Researcher: The target is Golgi-associated plant pathogenesis-related protein 1, from birds: ASKQFAEEVLKAHNDYRKKHGVPPLKLCKKLNRGAQQYAEELATTRVLKHSSESANGKCGENLAWASYDQPGKDVADRWYSEIKNYSFQNPGFSSGTGHFTAMVWKNTKKMGVGKASASDGSTFVVARYDPAGNVVNPGYYEENVLPPRK

The starting nanobody, numbered sequentially along its chain, is: QVQLVESGGGLVQAGGSLRLSCAASGRTDSIYAIGWFRQAPGKERESVAAIPFINDRTHYADSVKGRFTISRDNSKNTVYLQMNSLKPEDTAVYYCAAEPIGGYGPGGYAAYWGQGTQVTVSS

Modelled complex:
């Protein structure tokens, strides 16, 4: 992804993280390269699935597809919108919340961003996070997914 | 599950107009955007237009800008593609697709797809 796109995605993440009282993320060159390589693979196959790196817990990962080129803020906004499904009174994994919880995971320190276009004009965006969030062991969601301040 | 039904296709003379509809049903609260694709015989499908439900910022392919308008009704369950100044190269099967919130779709695709509606533009 372009430097500008990655910075837009990062800024949107950090604006949301500030609302939740957690430290900002920094871009990581290794995560950017890995995210970009995977975005290109998705654009070739057009099969939206998580990478083996994510499935093996080596990084966290958010994916997005759209039929058009996506601004970085819009991508982050759509992932964050899953907050509407999350219960701070019953913290934990729940279907349709995983993009939000990955974005605001307190202990995550670094992110990387990739974007690729498919031949039909659609785009795939990959964000990767280190340390990986969405750890389902007891206590981890309470510690890492804090409610918004105010 | 989301189901999409396209309608409004047909035969029209060059320079004419046609309005396609995409009616969504099922878990429509899980839709982030609806878009239109088209596929002409012997060609890959291509994106035509899209409208996100979150911000109404419409998107168009360069080949249709100024001629096609995407819109949705107030219920946000039906999306329209108004096609004006039609050309023979607009002849294709037109599909609507629903992008889920979060960007995942079943079956490894990012979207739910309709059955398609034929548009034929004669010279």
């Amino acid at each position: 992804a372009s430097k500008q796109f990655a910075e837009e995605v990062l800024k949107a993440h950090n604006d949301y993280r500030k609302k939740h009282g957690v430290p900002p993320l920094k871009l990581c060159k290794k995560l950017n390269r890995g995210a970009q390589q995977y975005a290109e693979e998705l654009a070739t196959t057009r099969v939206l699935k998580h990478s083996s790196e994510s499935a093996n817990g080596k990084c966290g990962e958010n994916l997005a597809w759209a039929s058009y080129d996506q601004p970085g803020k819009d991508v982050a906004d759509r992932w964050y919108s899953e907050i509407k499904n999350y219960s701070f009174q019953n913290p934990g994994f729940s279907s349709g919340t995983g993009h939000f919880t990955a974005m605001v995971w307190k202990n995550t320190k670094k992110m990387g961003v990739g974007k690729a276009s498919a031949s039909d004009g659609s785009t795939f965006v990959v964000a990767r996070y280190d340390p990986a969030g969405n750890v389902v062991n007891p206590g981890y969601y309470e510690e890492n997914v804090l409610p918004p301040r105010k | 599950q989301v189901q999409l039904v396209e309608s409004g296709g047909g035969l029209v003379q060059a320079g004419g107009s046609l309005r396609l509809s995409c009616a969504a049903s099922g878990r429509t609260d899980s839709i982030y955007a609806i878009g239109w694709f088209r596929q002409a015989p012997g060609k890959e499908r291509e994106s035509v237009a899209a409208i996100p439900f979150i911000n109404d910022r419409t998107h168009y392919a360069d080949s249709v800008k100024g001629r096609f308008t995407i819109s949705r009704d107030n219920s946000k369950n039906t999306v329209y593609l108004q096609m004006n100044s039609l050309k023979p190269e607009d002849t294709a099967v037109y599909y609507c697709a629903a992008e889920p919130i979060g960007g995942y779709g079943p079956g490894g695709y990012a979207a739910y797809w309709g059955q398609g509606t034929q548009v034929t533009v004669s010279s």

Where do they meet?

Modeller: The site spans the target's strand residues W65 and A66, loop residues including R46, L48, S67, Y68 and D120, and a helix bearing R78 and K84. The nanobody uses all three CDRs and part of its framework. Every structure here, and every verdict on binding, is computed rather than measured.

Researcher: Is the A50P design worse at binding than the starting one?

Modeller: Yes, it is predicted to be worse. The binder's A50, in CDR2, rests against target Y68, and with proline the complex has no reliable placement. Proline restricts the backbone and removes its amide hydrogen, which may distort this segment.

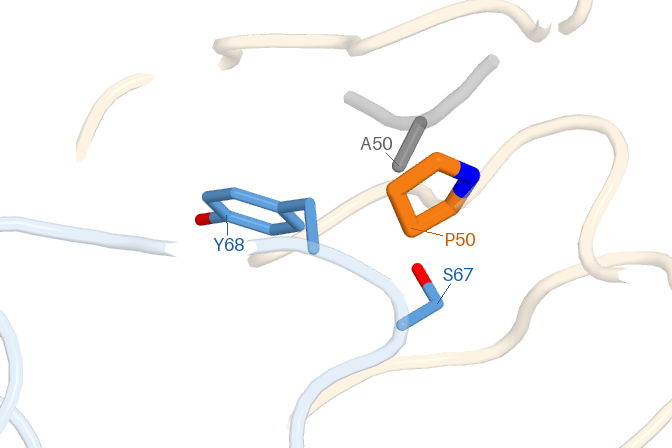
A50P near target S67 and Y68, with the old side chain gray, the new one orange and target residues blue. The close-ups each come from a single predicted structure, whose polar contacts are dashed; a bond that most other predictions lack is treated as absent in the text.

Researcher: Would you keep A111Y or drop it?

Modeller: Drop it; predicted binding suffers. A111 in CDR3 lies against target W65, and tyrosine leaves the binding mode uncertain. The space beside the tryptophan probably fits a methyl group better than a ring.

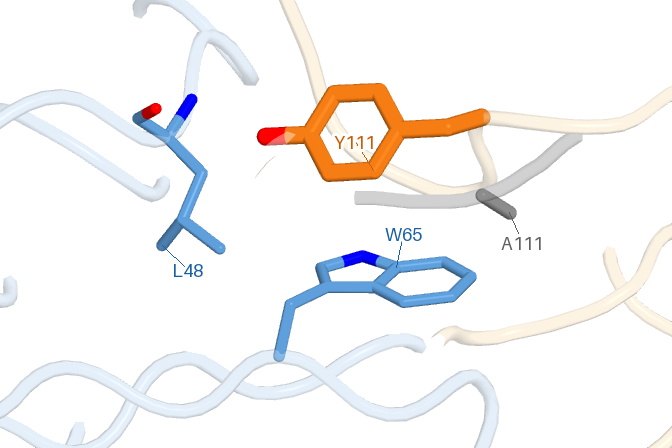
A111Y with target L48 and W65.

Researcher: Does A50F leave binding unchanged?

Modeller: No, computed binding goes down. Phenylalanine might in principle stack on target Y68, but alanine's contact gives way to an unsettled complex. I infer that the ring lacks room.

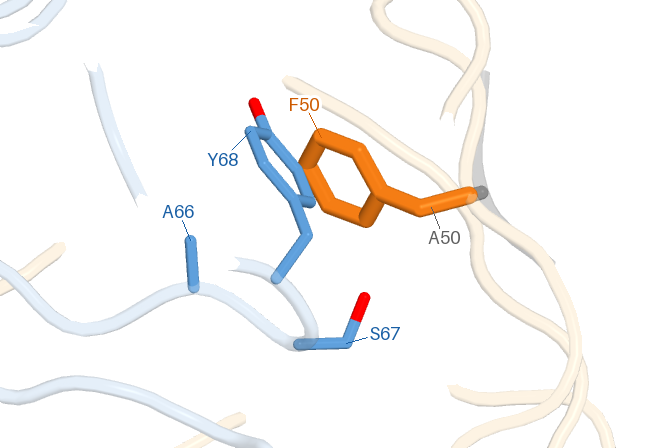
A50F laid onto the earlier design's pose, with target A66, S67 and Y68.

Researcher: Should I expect P100L to leave binding intact, or alter it?

Modeller: Expect it to alter binding for the better, so this becomes the current lead. Either residue at this CDR3 position makes a backbone hydrogen bond to target R78, but the neighbouring binder E99 now packs against target S67. Releasing proline's constraint may let the loop settle closer.

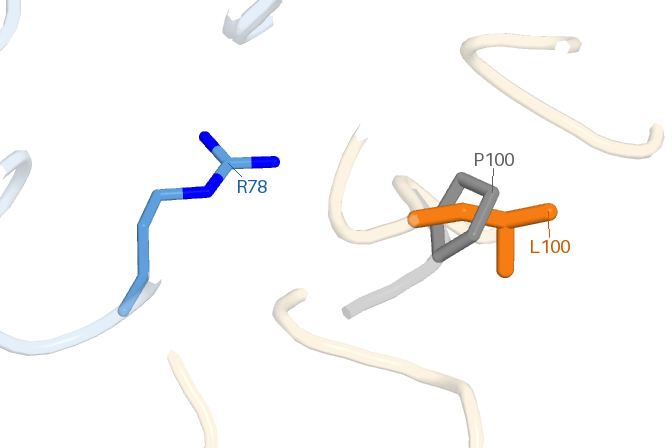
P100L with target R78.

Researcher: Is the current lead a stronger binder with Y32F?

Modeller: Yes, stronger in the prediction, and the change carries forward. Both rings at this CDR1 position lie against target R78, as aromatics often do with arginine. Binder Y109 also gains contact with target R46, though it is unclear why losing a hydroxyl would cause that.

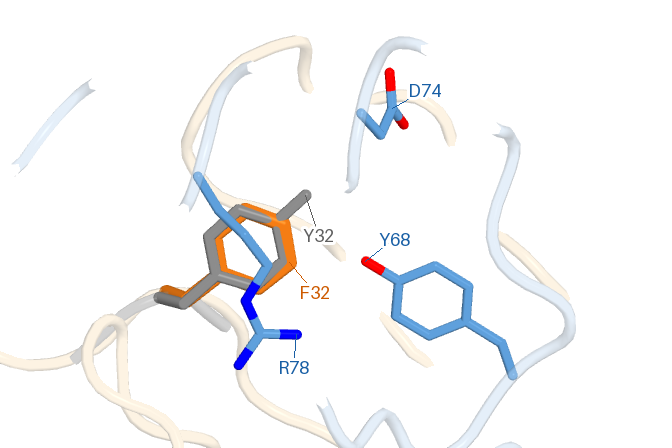
Y32F with target Y68, D74 and R78.

Researcher: Rate G103R: helps, hurts or neutral?

Modeller: It is predicted to hurt badly. G103 in CDR3 only grazes target L48 and R78, and arginine leaves no convincing bound arrangement. Bulk, positive charge near R78 or lost glycine flexibility could each be responsible.

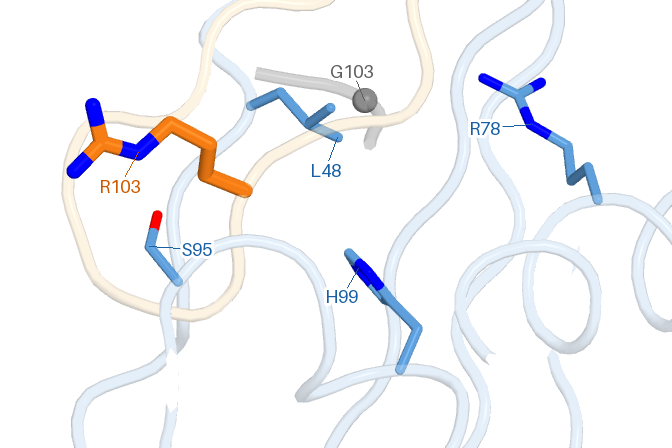
G103R laid onto the earlier design's pose, with target L48, R78, S95 and H99.

Researcher: Is the G107H design worse than the current lead?

Modeller: No, it is predicted to be equivalent, so glycine stays. This CDR3 glycine just brushes target V47, and histidine finds no lasting partner. There seems to be room here, but little for the ring to grip.

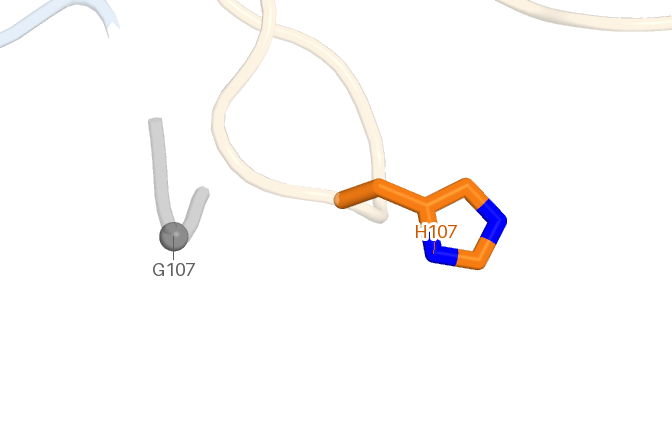
G107H, with the old binder laid onto the new pose and no target residue close enough to draw.

Researcher: Would you keep or drop A33Y?

Modeller: Drop it; modelled binding suffers greatly. A33 in CDR1 makes glancing contact with target Y68, and with tyrosine the nanobody has no dependable position. A light contact evidently need not mean there is space to fill.

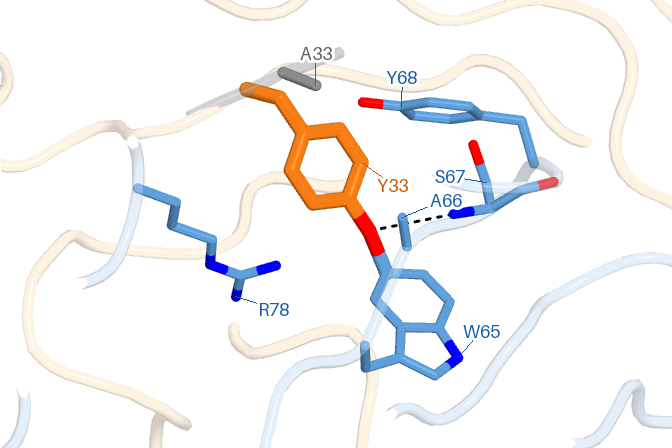
A33Y with target W65, A66, S67, Y68 and R78.

Researcher: Does A50K leave binding unchanged?

Modeller: No, predicted binding falls steeply. Alanine's fit against target Y68 is again replaced by an uncertain complex. Lysine is long and its charge costly to bury. Together with proline and phenylalanine, it suggests this position needs a small residue with an ordinary backbone.

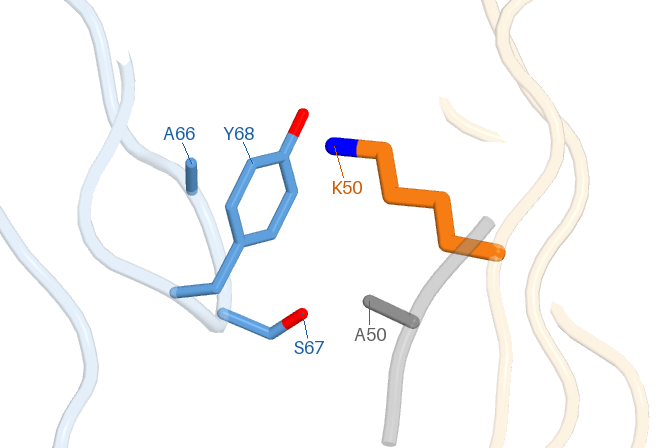
A50K with target A66, S67 and Y68.

Researcher: Should I expect F32L to preserve binding or shift it?

Modeller: Expect a large shift for the worse. Binder F32 packs against target R78, whereas leucine only skims R78 and S81. Binder E99 loses its packing and hydrogen bonds with target S67 and forms a salt bridge with R78, while binder G102 gains a backbone hydrogen bond to target E82. Those gains apparently don't compensate. A flat ring may hold the arginine in a way branched leucine cannot.

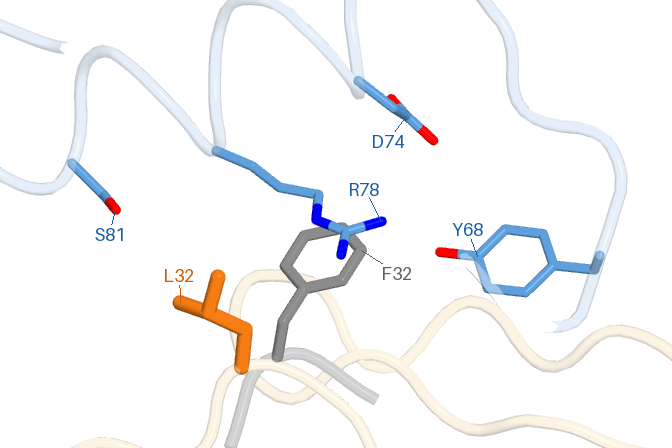
F32L with target Y68, D74, R78 and S81.

Researcher: Is the E99Q design a stronger binder?

Modeller: No, it is predicted to bind about as well, so E99 remains. Glutamine loses contact with target A66 but still packs on W65 and S67 and keeps the hydrogen bonds to S67, including its backbone. Shape and hydrogen bonding seem to matter more here than charge.

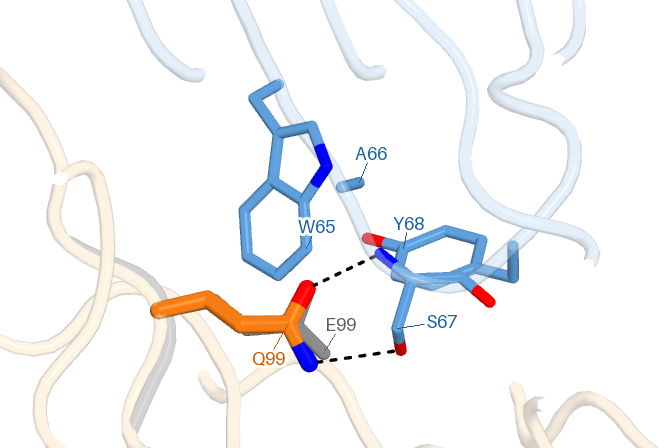
E99Q with target W65, A66, S67 and Y68.

Researcher: How would you rate P52Y?

Modeller: It hurts predicted binding severely. P52 in CDR2 sits against target Y68, and tyrosine leaves the docking unresolved. It may crowd Y68 or remove a backbone constraint that shapes the loop.

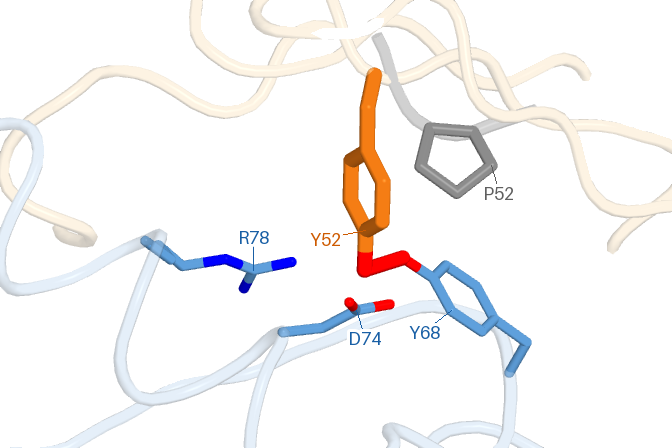
P52Y with target Y68, D74 and R78.

Researcher: Is the I101R design worse than the current lead?

Modeller: No, they are computed to be equivalent, and isoleucine stays. I101 in CDR3 lightly touches target R78, S81 and K84. Arginine brings a positive charge near K84 without evident cost, perhaps because water screens the repulsion.

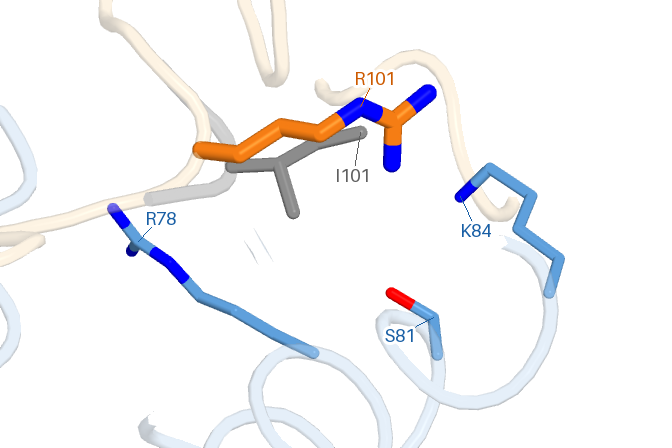
I101R with target R78, S81 and K84.

Researcher: Keep A97V, or drop it?

Modeller: Keep it; predicted binding improves, making it the current lead. A97, at the base of CDR3, has no persistent target contact, whereas valine reaches target W65. That modest nonpolar extension probably fills a gap beside the ring.

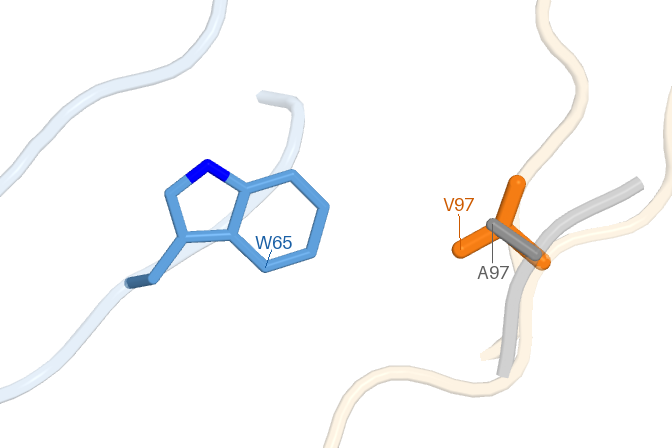
A97V with target W65.

Researcher: Does F32Y now leave binding unchanged?

Modeller: Yes, essentially unchanged in the prediction, so F32 stays. Either ring packs on target R78, and with tyrosine, binder S47 gains packing against target S67. Phenylalanine's earlier edge doesn't recur in this background, so the ring seems more important than whether it has a hydroxyl.

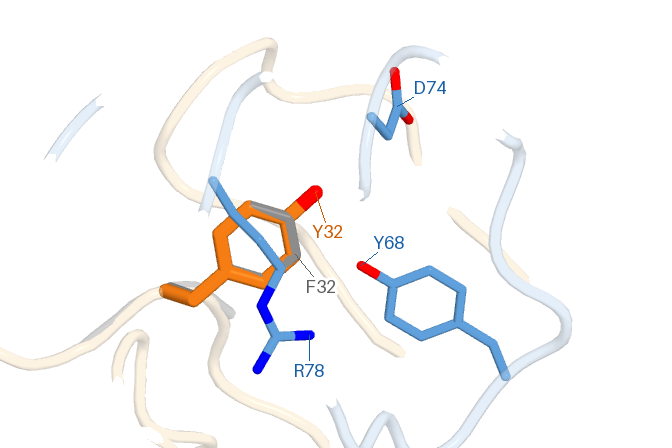
F32Y with target Y68, D74 and R78.

Researcher: Should I expect G108A to leave binding intact?

Modeller: No, expect an improvement, and it becomes the current lead. Yet this CDR3 glycine's hydrogen bond to the backbone of target L48 disappears, alanine makes no stable target contact, and binder A110 loses its packing on target W65. The contacts don't explain the gain. Alanine might stiffen the loop, but that is conjecture.

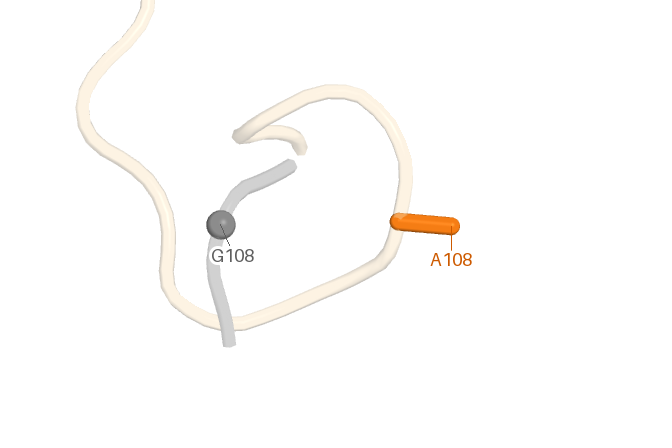
G108A, with the old binder laid onto the new pose and no target residue close enough to draw.

Researcher: Which design comes out best overall?

Modeller: Y32F+A97V+P100L+G108A, which is predicted to bind far better than the start, with a confidently modelled interface. Its sequence is: QVQLVESGGGLVQAGGSLRLSCAASGRTDSIFAIGWFRQAPGKERESVAAIPFINDRTHYADSVKGRFTISRDNSKNTVYLQMNSLKPEDTAVYYCVAELIGGYGPGAYAAYWGQGTQVTVSS

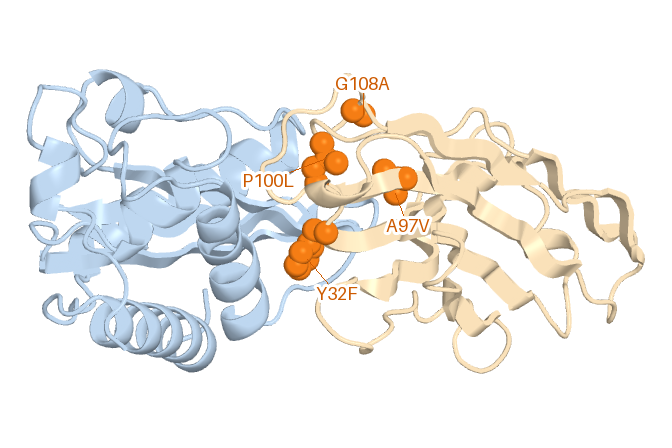
The final complex, target pale blue and binder pale orange, with side chains that differ from the start as orange spheres.

Researcher: What does this target want from a binder?

Modeller: The predictions favor nonpolar packing around target W65, supplied by binder F37, V97 and Y109. They favor an aromatic ring at binder position 32 against target R78, and glutamate or glutamine at 99 to hydrogen-bond with target S67. Within CDR3, they prefer leucine to proline at 100 and alanine to glycine at 108.

The final model also has polar links whose importance is untested: binder E44 with target R46, binder S47 with target S67 and D120, binder N55 with target D74, and binder D29 with target K84.

Around target Y68, the predictions favor keeping the binder's compact A33, A50 and P52. Avoid large side chains there, as well as proline at 50, leucine at 32, arginine at 103 and tyrosine at 111. Binder positions 101 and 107 accept arginine and histidine respectively, but with no predicted benefit.